The target was the epsilon chain of ATP synthase from Clostridiaceae, a subunit of the enzyme's central stalk. Its binding site was a largely hydrophobic patch of beta strands bordered by loops.

Target sequence: MATKFRLQVITPNKAFLDEEVEKAVIRTTQGDIAILHDHIALVAPLKIGQFTVINSKNKRFATIAGGFVHVDLDKTVVITEAAEWQEEIDLERAVEAKKRAEERLEKRRMEVDTLRAEMSLQRALNRIELAEKK

Starting minibinder, 85 residues: MNLEELLEILKSGDKEKSIEAFFELMRKAQGEEREASSEEIEALARIYEVIVEYPEKEKISEEEQKVLLKEVEELIERLKKLENQ

Predicted complex (target, then binder):
């Protein structure tokens, strides 16, 4: 039986996850990290990307919409604006969000705010990618 | 939301409002228009830790509460300075 640590994922609306888990894999701006019970202390910003939670033989996949991770002894907190489990993703809505983000990028190339539009596109692409794996 | 509003919410002890206010602060530091620096993220992480501890104020003294609130105020001032860079 592998050693566990407390993993919390917090969004503005709810605690998305608060469980004892064996391993988490998360995408930081500097690369993917694997977090186990004995991971060194770390604070890192997160990319828009996938988040994997492992307990024994169960793997669960979610999207994370940026934020940061704070790894400490026996406890890890992920703070993010949005998180969705793979099975919660509505593929049709994610495809529509992608289309809207692409339209904003085209309009914004003529105006101003490319970073905002690019982040929206990345979020939609991540949701689609994870949903299509089912 | 400005910094004084956030401090007033934290002083109230309302955990749910404090978490909402924290996410507004996080959006200013890291959001659609900018990326937060490593220093800003460390400050945000500490502020969040205090928010978790502060709602359990029955377990900490008034002096400890004042120290925690002062620390949050200092961190918020630090975030304000970093935002202007």

All structures and binding effects described here came from computation rather than measurement. Each mutant was made from, and compared with, the best binder so far, called the working design.

## Mutant 1

Adding Phe23→Asn and Glu32→Met to the binder was predicted to make binding much weaker. Phe23, in helix 2, had nestled against target Ile10, Thr11, Pro12, Ile79, Thr80 and Glu81, while loop residue Glu32 had formed a salt bridge with target Arg116. The mutant could not be placed reliably, and this pair alone could not show which loss mattered.

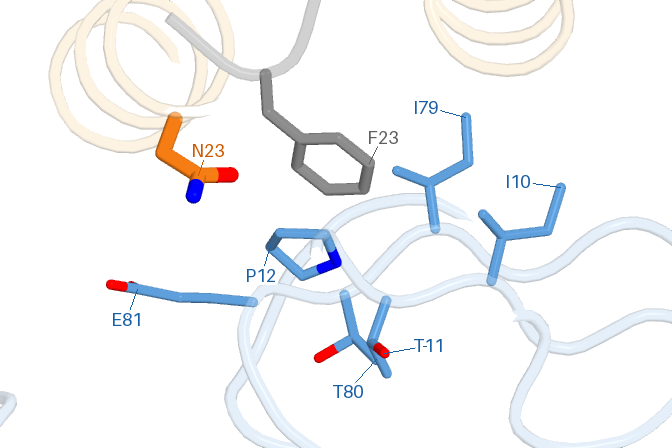
Phe23→Asn beside target Ile10, Pro12 and Ile79, with the old side chain gray, the new one orange and target residues blue. Here and below, any dashes link polar atoms that lie close in one sampled model; only those that persist from model to model count as bonds in the text.

## Mutant 2

Phe23→Asn alone greatly weakened predicted binding. Again no dependable pose emerged, so this change was sufficient to do the damage. A small polar amide probably could not replace an aromatic ring against target Ile10, Pro12 and Ile79.

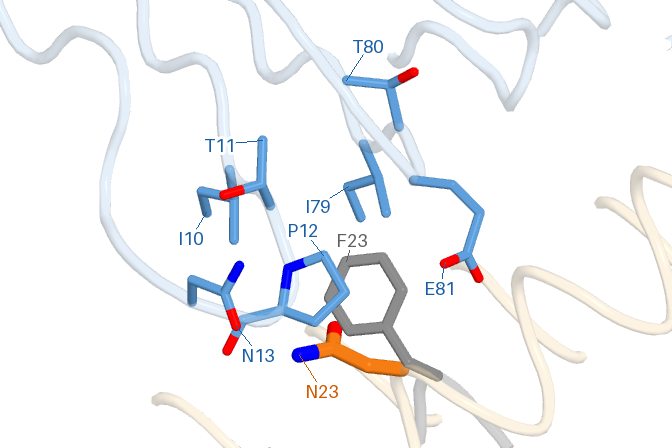
Phe23→Asn, overlaid on the earlier pose, near target Ile10, Pro12 and Ile79.

## Mutant 3

The binder carrying Arg34→Ile underperformed the working design in modelled binding. This loop arginine had made no steady target contact, yet the mutant's placement became uncertain. The contacts did not explain the loss.

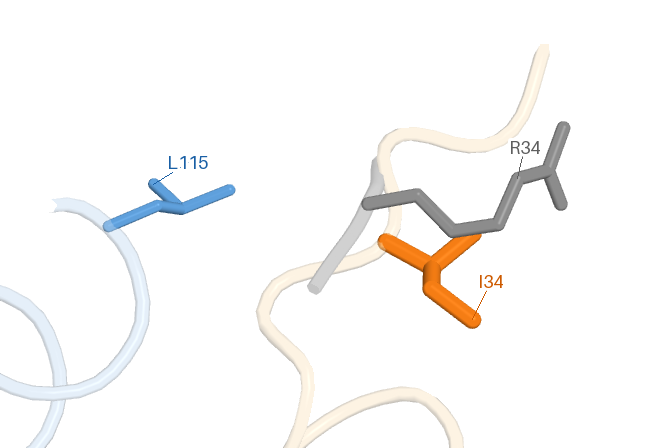
Arg34→Ile, overlaid on the earlier pose, with target Leu115.

## Mutant 4

Ile41→Leu was expected to strengthen the complex. In helix 3, isoleucine had rested on target Val43, Pro45 and Phe68; leucine kept these neighbours and also reached Ala44. Moving the side chain's branch away from the backbone may have eased the fit or favored the helix. The change was carried forward.

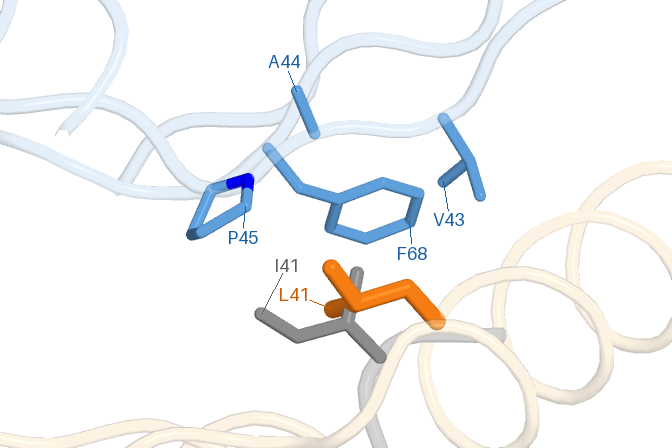
Ile41→Leu with target Val43, Ala44, Pro45 and Phe68.

## Mutant 5

The model suggested that Phe22→Ala, Arg27→Tyr and Glu35→Ala left affinity far lower than before. In helix 2, Phe22 had covered target Phe68 and Ile79, and Arg27 had formed a salt bridge with target Glu81. Loop residue Glu35 had only grazed target Thr29 and Pro45. No reliable pose remained, plausibly through loss of the ring or the charge pair, though neither was isolated.

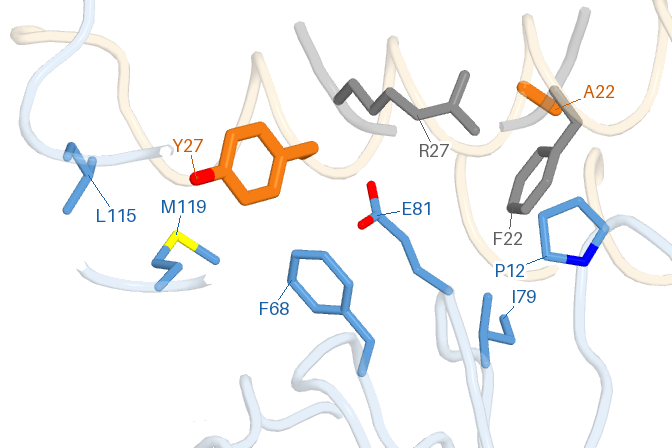
Arg27→Tyr and Phe22→Ala with target Phe68, Ile79 and Glu81.

## Mutant 6

Adding Leu41→Ala and Glu53→Lys made predicted binding about the same. Alanine retained only target Pro45, and position 53 in helix 3 had no steady contact either way. The binder shifted: its Ala45 met target Val43 and its Glu49 hydrogen-bonded to target His70, while its Tyr48 left target Ile10. The new contacts may have compensated, suggesting that bulk at position 41 was dispensable. The working design kept Leu41 and Glu53.

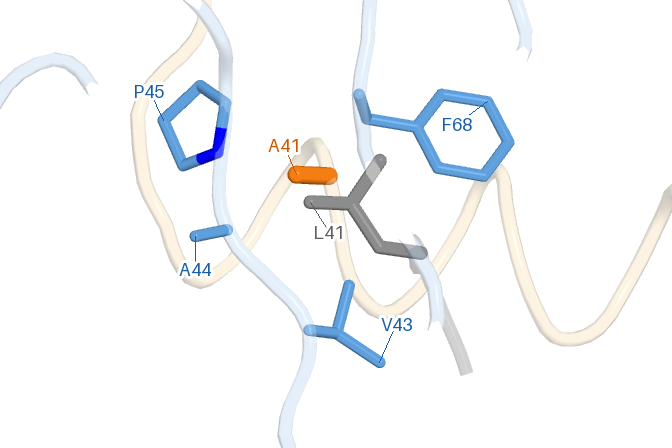
Leu41→Ala with target Val43, Ala44, Pro45 and Phe68.

## Mutant 7

Glu20→Lys with Met26→Val strengthened predicted binding. Both lay in helix 2. Lys20 brushed target Pro12 and Asn13, where glutamate had made no steady contact, and Val26 only skimmed target Phe68 and Ile79, against which methionine had packed. Binder Phe23 regained target Thr80 and Glu81, and binder Tyr48 reached target Val77, although binder Ala45 left target Phe68. The aromatic rings may have seated better, but neither change could be credited alone. Both were kept.

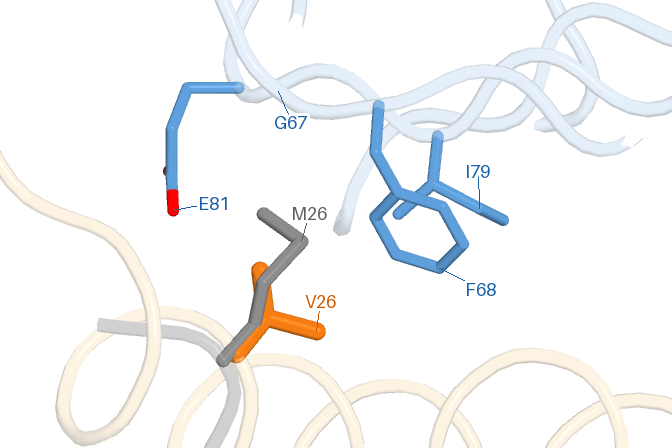
Met26→Val with target Gly67, Phe68, Ile79 and Glu81.

## Mutant 8

The binder carrying Arg27→His and Leu44→Asp fell far below the working design in computed binding. Arg27 had paired with target Glu81, and Leu44 in helix 3 had leaned on target Phe68. The mutant had no trustworthy pose. Histidine is shorter than arginine and mostly neutral, and aspartate is costly to bury, so either could have been responsible.

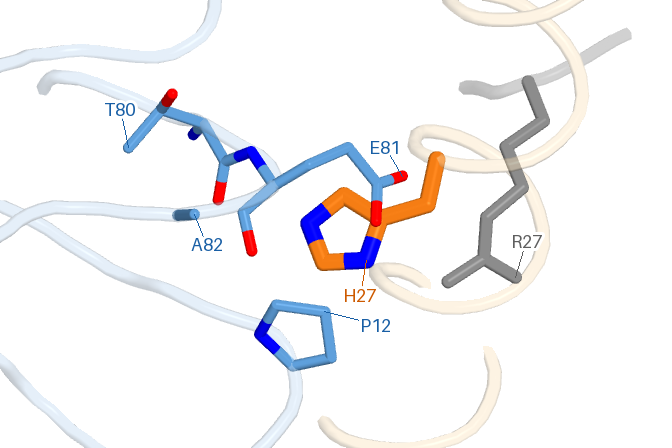
Arg27→His, overlaid on the earlier pose, near target Pro12, Thr80 and Glu81.

## Mutant 9

Phe23→Trp and Gln30→Glu were expected to weaken the complex greatly. Tryptophan kept phenylalanine's neighbours, while loop residue 30 went from grazing target Pro45 and Gly67 to grazing Gly67 and Phe68. Binder Glu49 gained a salt bridge to target Lys75, but binder Phe22, Arg27 and Leu41 lost packing against target Phe68, Glu81 and Ala44, respectively. The larger ring may have wedged the surfaces apart, though the new charge could also have contributed.

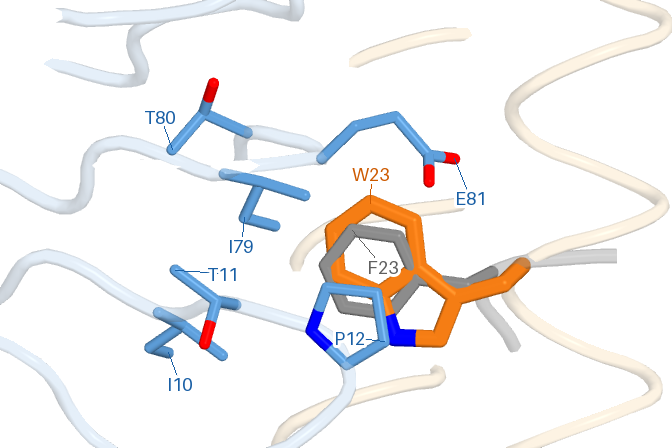
Phe23→Trp with target Ile10, Pro12 and Ile79.

## Mutant 10

The model suggested that Phe23→Asn, Gln30→Tyr and Leu41→Trp left affinity far lower. Bulky rings replaced a glutamine near target Gly67 and a leucine lying on target Val43 and Phe68, and no convincing pose was found. Asn23 had been damaging by itself, so little could be learned about its companions.

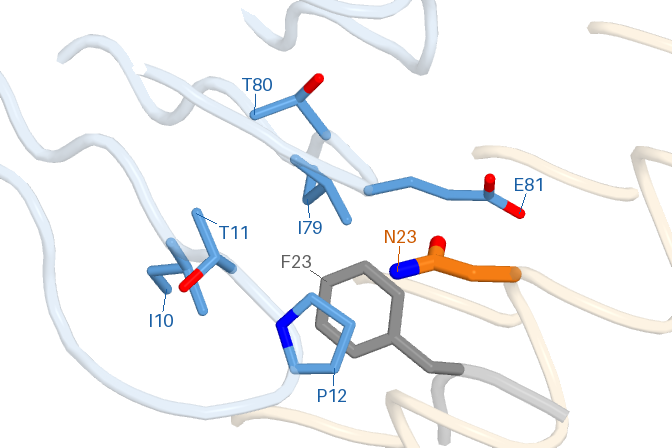
Phe23→Asn with target Ile10, Pro12 and Ile79.

## Mutant 11

Adding Arg27→Ile, Ala45→Phe and Tyr48→Lys was predicted to make binding much weaker. Arg27 had supplied the salt bridge to target Glu81. In helix 3, Ala45 had sat against target His70, and Tyr48 against target Ile10, Val77 and Ile79. A lost charge pair, crowding, or a charge on hydrophobic surface could each explain why the mutant lacked a reliable pose.

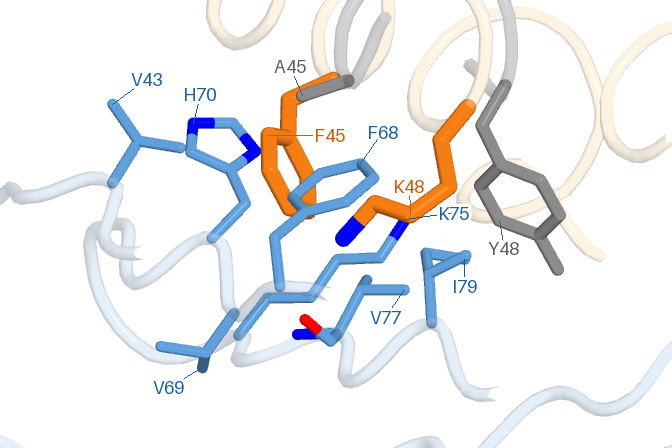
Ala45→Phe and Tyr48→Lys, overlaid on the earlier pose, near target His70, Val77 and Ile79.

## Mutant 12

Glu24→Lys, Glu33→Ile and Val67→Glu together strengthened predicted binding. These binder positions lay in helix 2, a loop and helix 4, respectively. None touched the target steadily before or after, so the contacts left the gain unexplained. All three joined the working design.

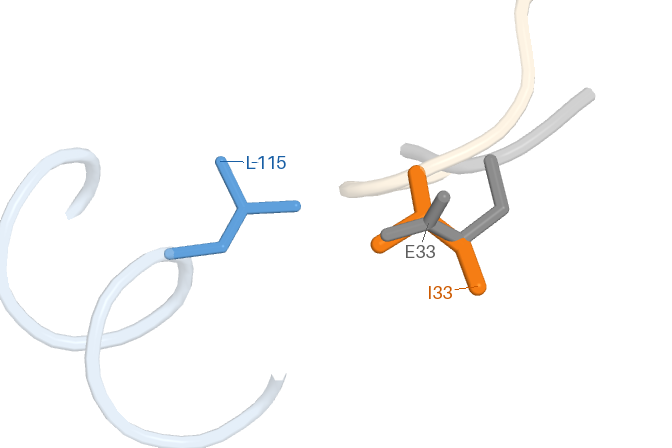
Glu33→Ile with target Leu115.

## Mutant 13

The binder carrying Glu32→Tyr and Glu42→Pro greatly underperformed the working design in modelled binding. Position 32 by now had no steady contact with either side chain. Pro42 still met target Val43, but binder Glu35 lost target Pro45. Proline lacks a backbone amide hydrogen and may have distorted helix 3, although its effect was not isolated.

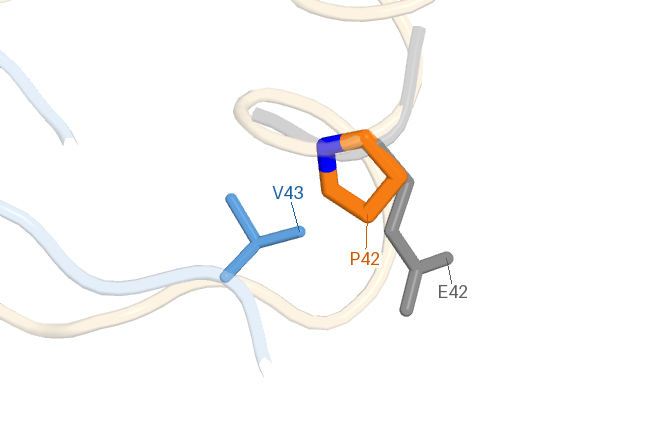
Glu42→Pro with target Val43.

## Mutant 14

Gln30→Arg and Glu42→Gly were expected to weaken the complex severely. Arginine kept glutamine's contact with target Gly67 and added Gly66, whereas glycine scarcely reached target Val43. Binder Ile19 gained target Pro12, but binder Arg27 and Glu35 lost packing against target Glu81 and Pro45, respectively. A displaced loop or a helix loosened by glycine was a possible cause.

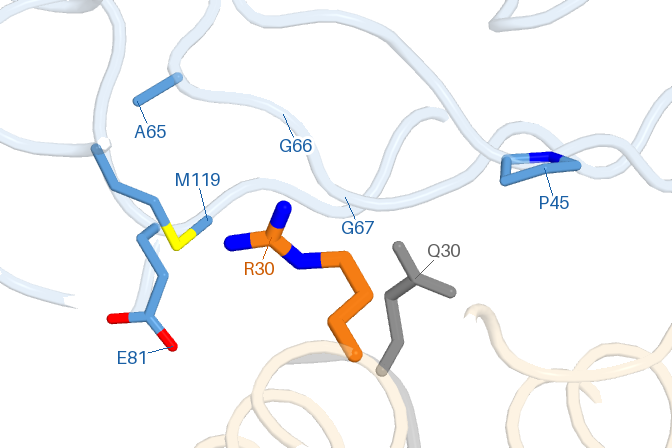
Gln30→Arg with target Pro45, Gly66, Gly67 and Glu81.

## Mutant 15

The model suggested that Leu44→Met left affinity far lower than before. Methionine still touched target Phe68, but contacts elsewhere rearranged. Binder Ile19 and Ala45 gained target Pro12 and Phe68, respectively, and binder Glu49 moved away from the like-charged target Asp72. Against this, binder Arg27 lost packing with target Glu81, and binder Tyr48 with target Val77. Leucine's particular shape apparently helped seat the wider interface.

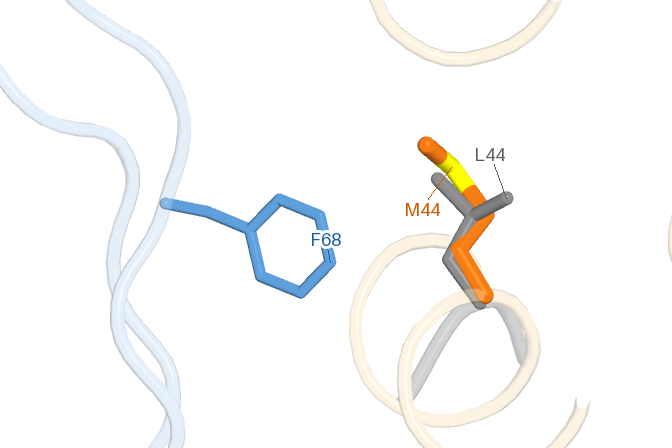
Leu44→Met with target Phe68.

## Mutant 16

Adding Phe23→Trp and Glu42→Ala made predicted binding much weaker. Tryptophan again kept the old neighbours, while alanine only brushed target Val43 and His70. The pose shifted, and binder Glu49 paired with target Lys75, but binder Phe22, Glu35 and Leu41 lost target Phe68, Pro45 and Ala44, respectively. The resemblance to mutant 9 pointed toward an oversized ring without proving it.

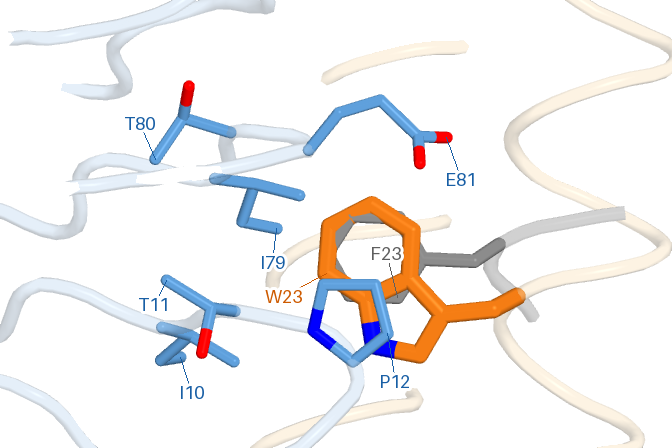
Phe23→Trp with target Ile10, Pro12 and Ile79.

## Mutant 17

Gln30→Asp with Glu32→Asp sharply weakened predicted binding. The shorter Asp30 no longer held target Gly67, and position 32 remained without a steady partner. Binder Arg27 and Glu35 also lost packing against target Glu81 and Pro45, respectively, perhaps because the altered loop sat differently.

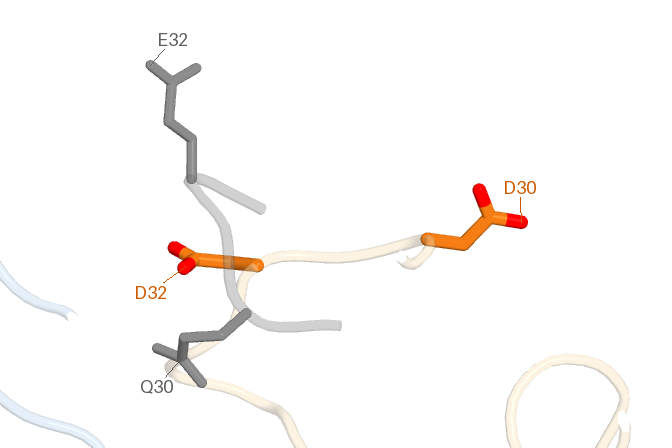
Gln30→Asp and Glu32→Asp, with the old binder overlaid on the new pose and no target residue close enough to draw.

## Mutant 18

The binder carrying Leu44→Ile fell far short of the working design in computed binding. Leucine had rested on target Phe68, whereas its isomer gave no dependable pose. Together with the methionine result, this implied that hydrophobicity was insufficient here without a matching shape.

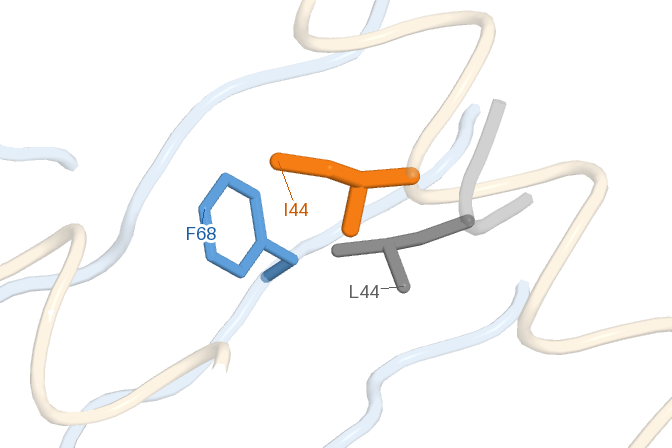
Leu44→Ile with target Phe68.

## The final design and the target's preferences

Mutant 12 was the best design, with far better predicted binding than the start. It carried Glu20→Lys, Glu24→Lys, Met26→Val, Glu33→Ile, Ile41→Leu and Val67→Glu, and its interface was modelled with confidence.

Final sequence: MNLEELLEILKSGDKEKSIKAFFKLVRKAQGEIREASSEELEALARIYEVIVEYPEKEKISEEEQKELLKEVEELIERLKKLENQ

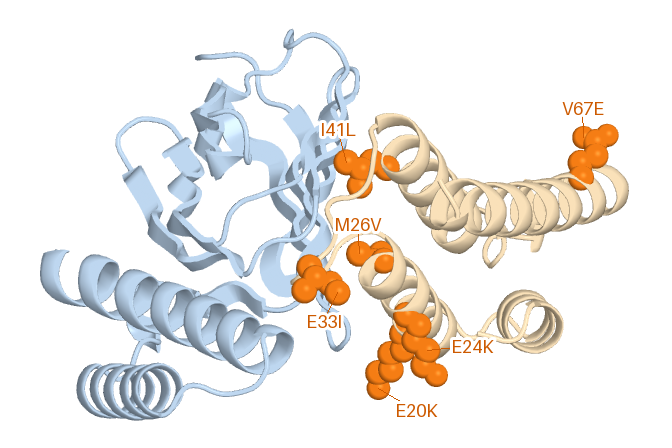
The final complex, with the target pale blue, the binder pale orange and side chains differing from the start as orange spheres.

The predictions favored a closely fitted hydrophobic face on two binder helices. The clearest preferences were for Phe23 against target Ile10, Pro12 and Ile79, and Leu44 against target Phe68. Leucine surpassed isoleucine at binder position 41, although alanine was tolerated in one pair of changes.

Evidence from combined changes also favored keeping the binder's aromatic Phe22 and Tyr48 over the target strands, a small Ala45 beside target His70, and a positive Arg27 opposite target Glu81. The same qualified support applied to binder Gln30 near target Gly67 and binder Glu42 near target Val43.

The predictions argued against asparagine at binder position 23 and even conservative replacements at 44. Less certainly, they disfavored tryptophan at 23, charges within the hydrophobic face, and proline or glycine at 42.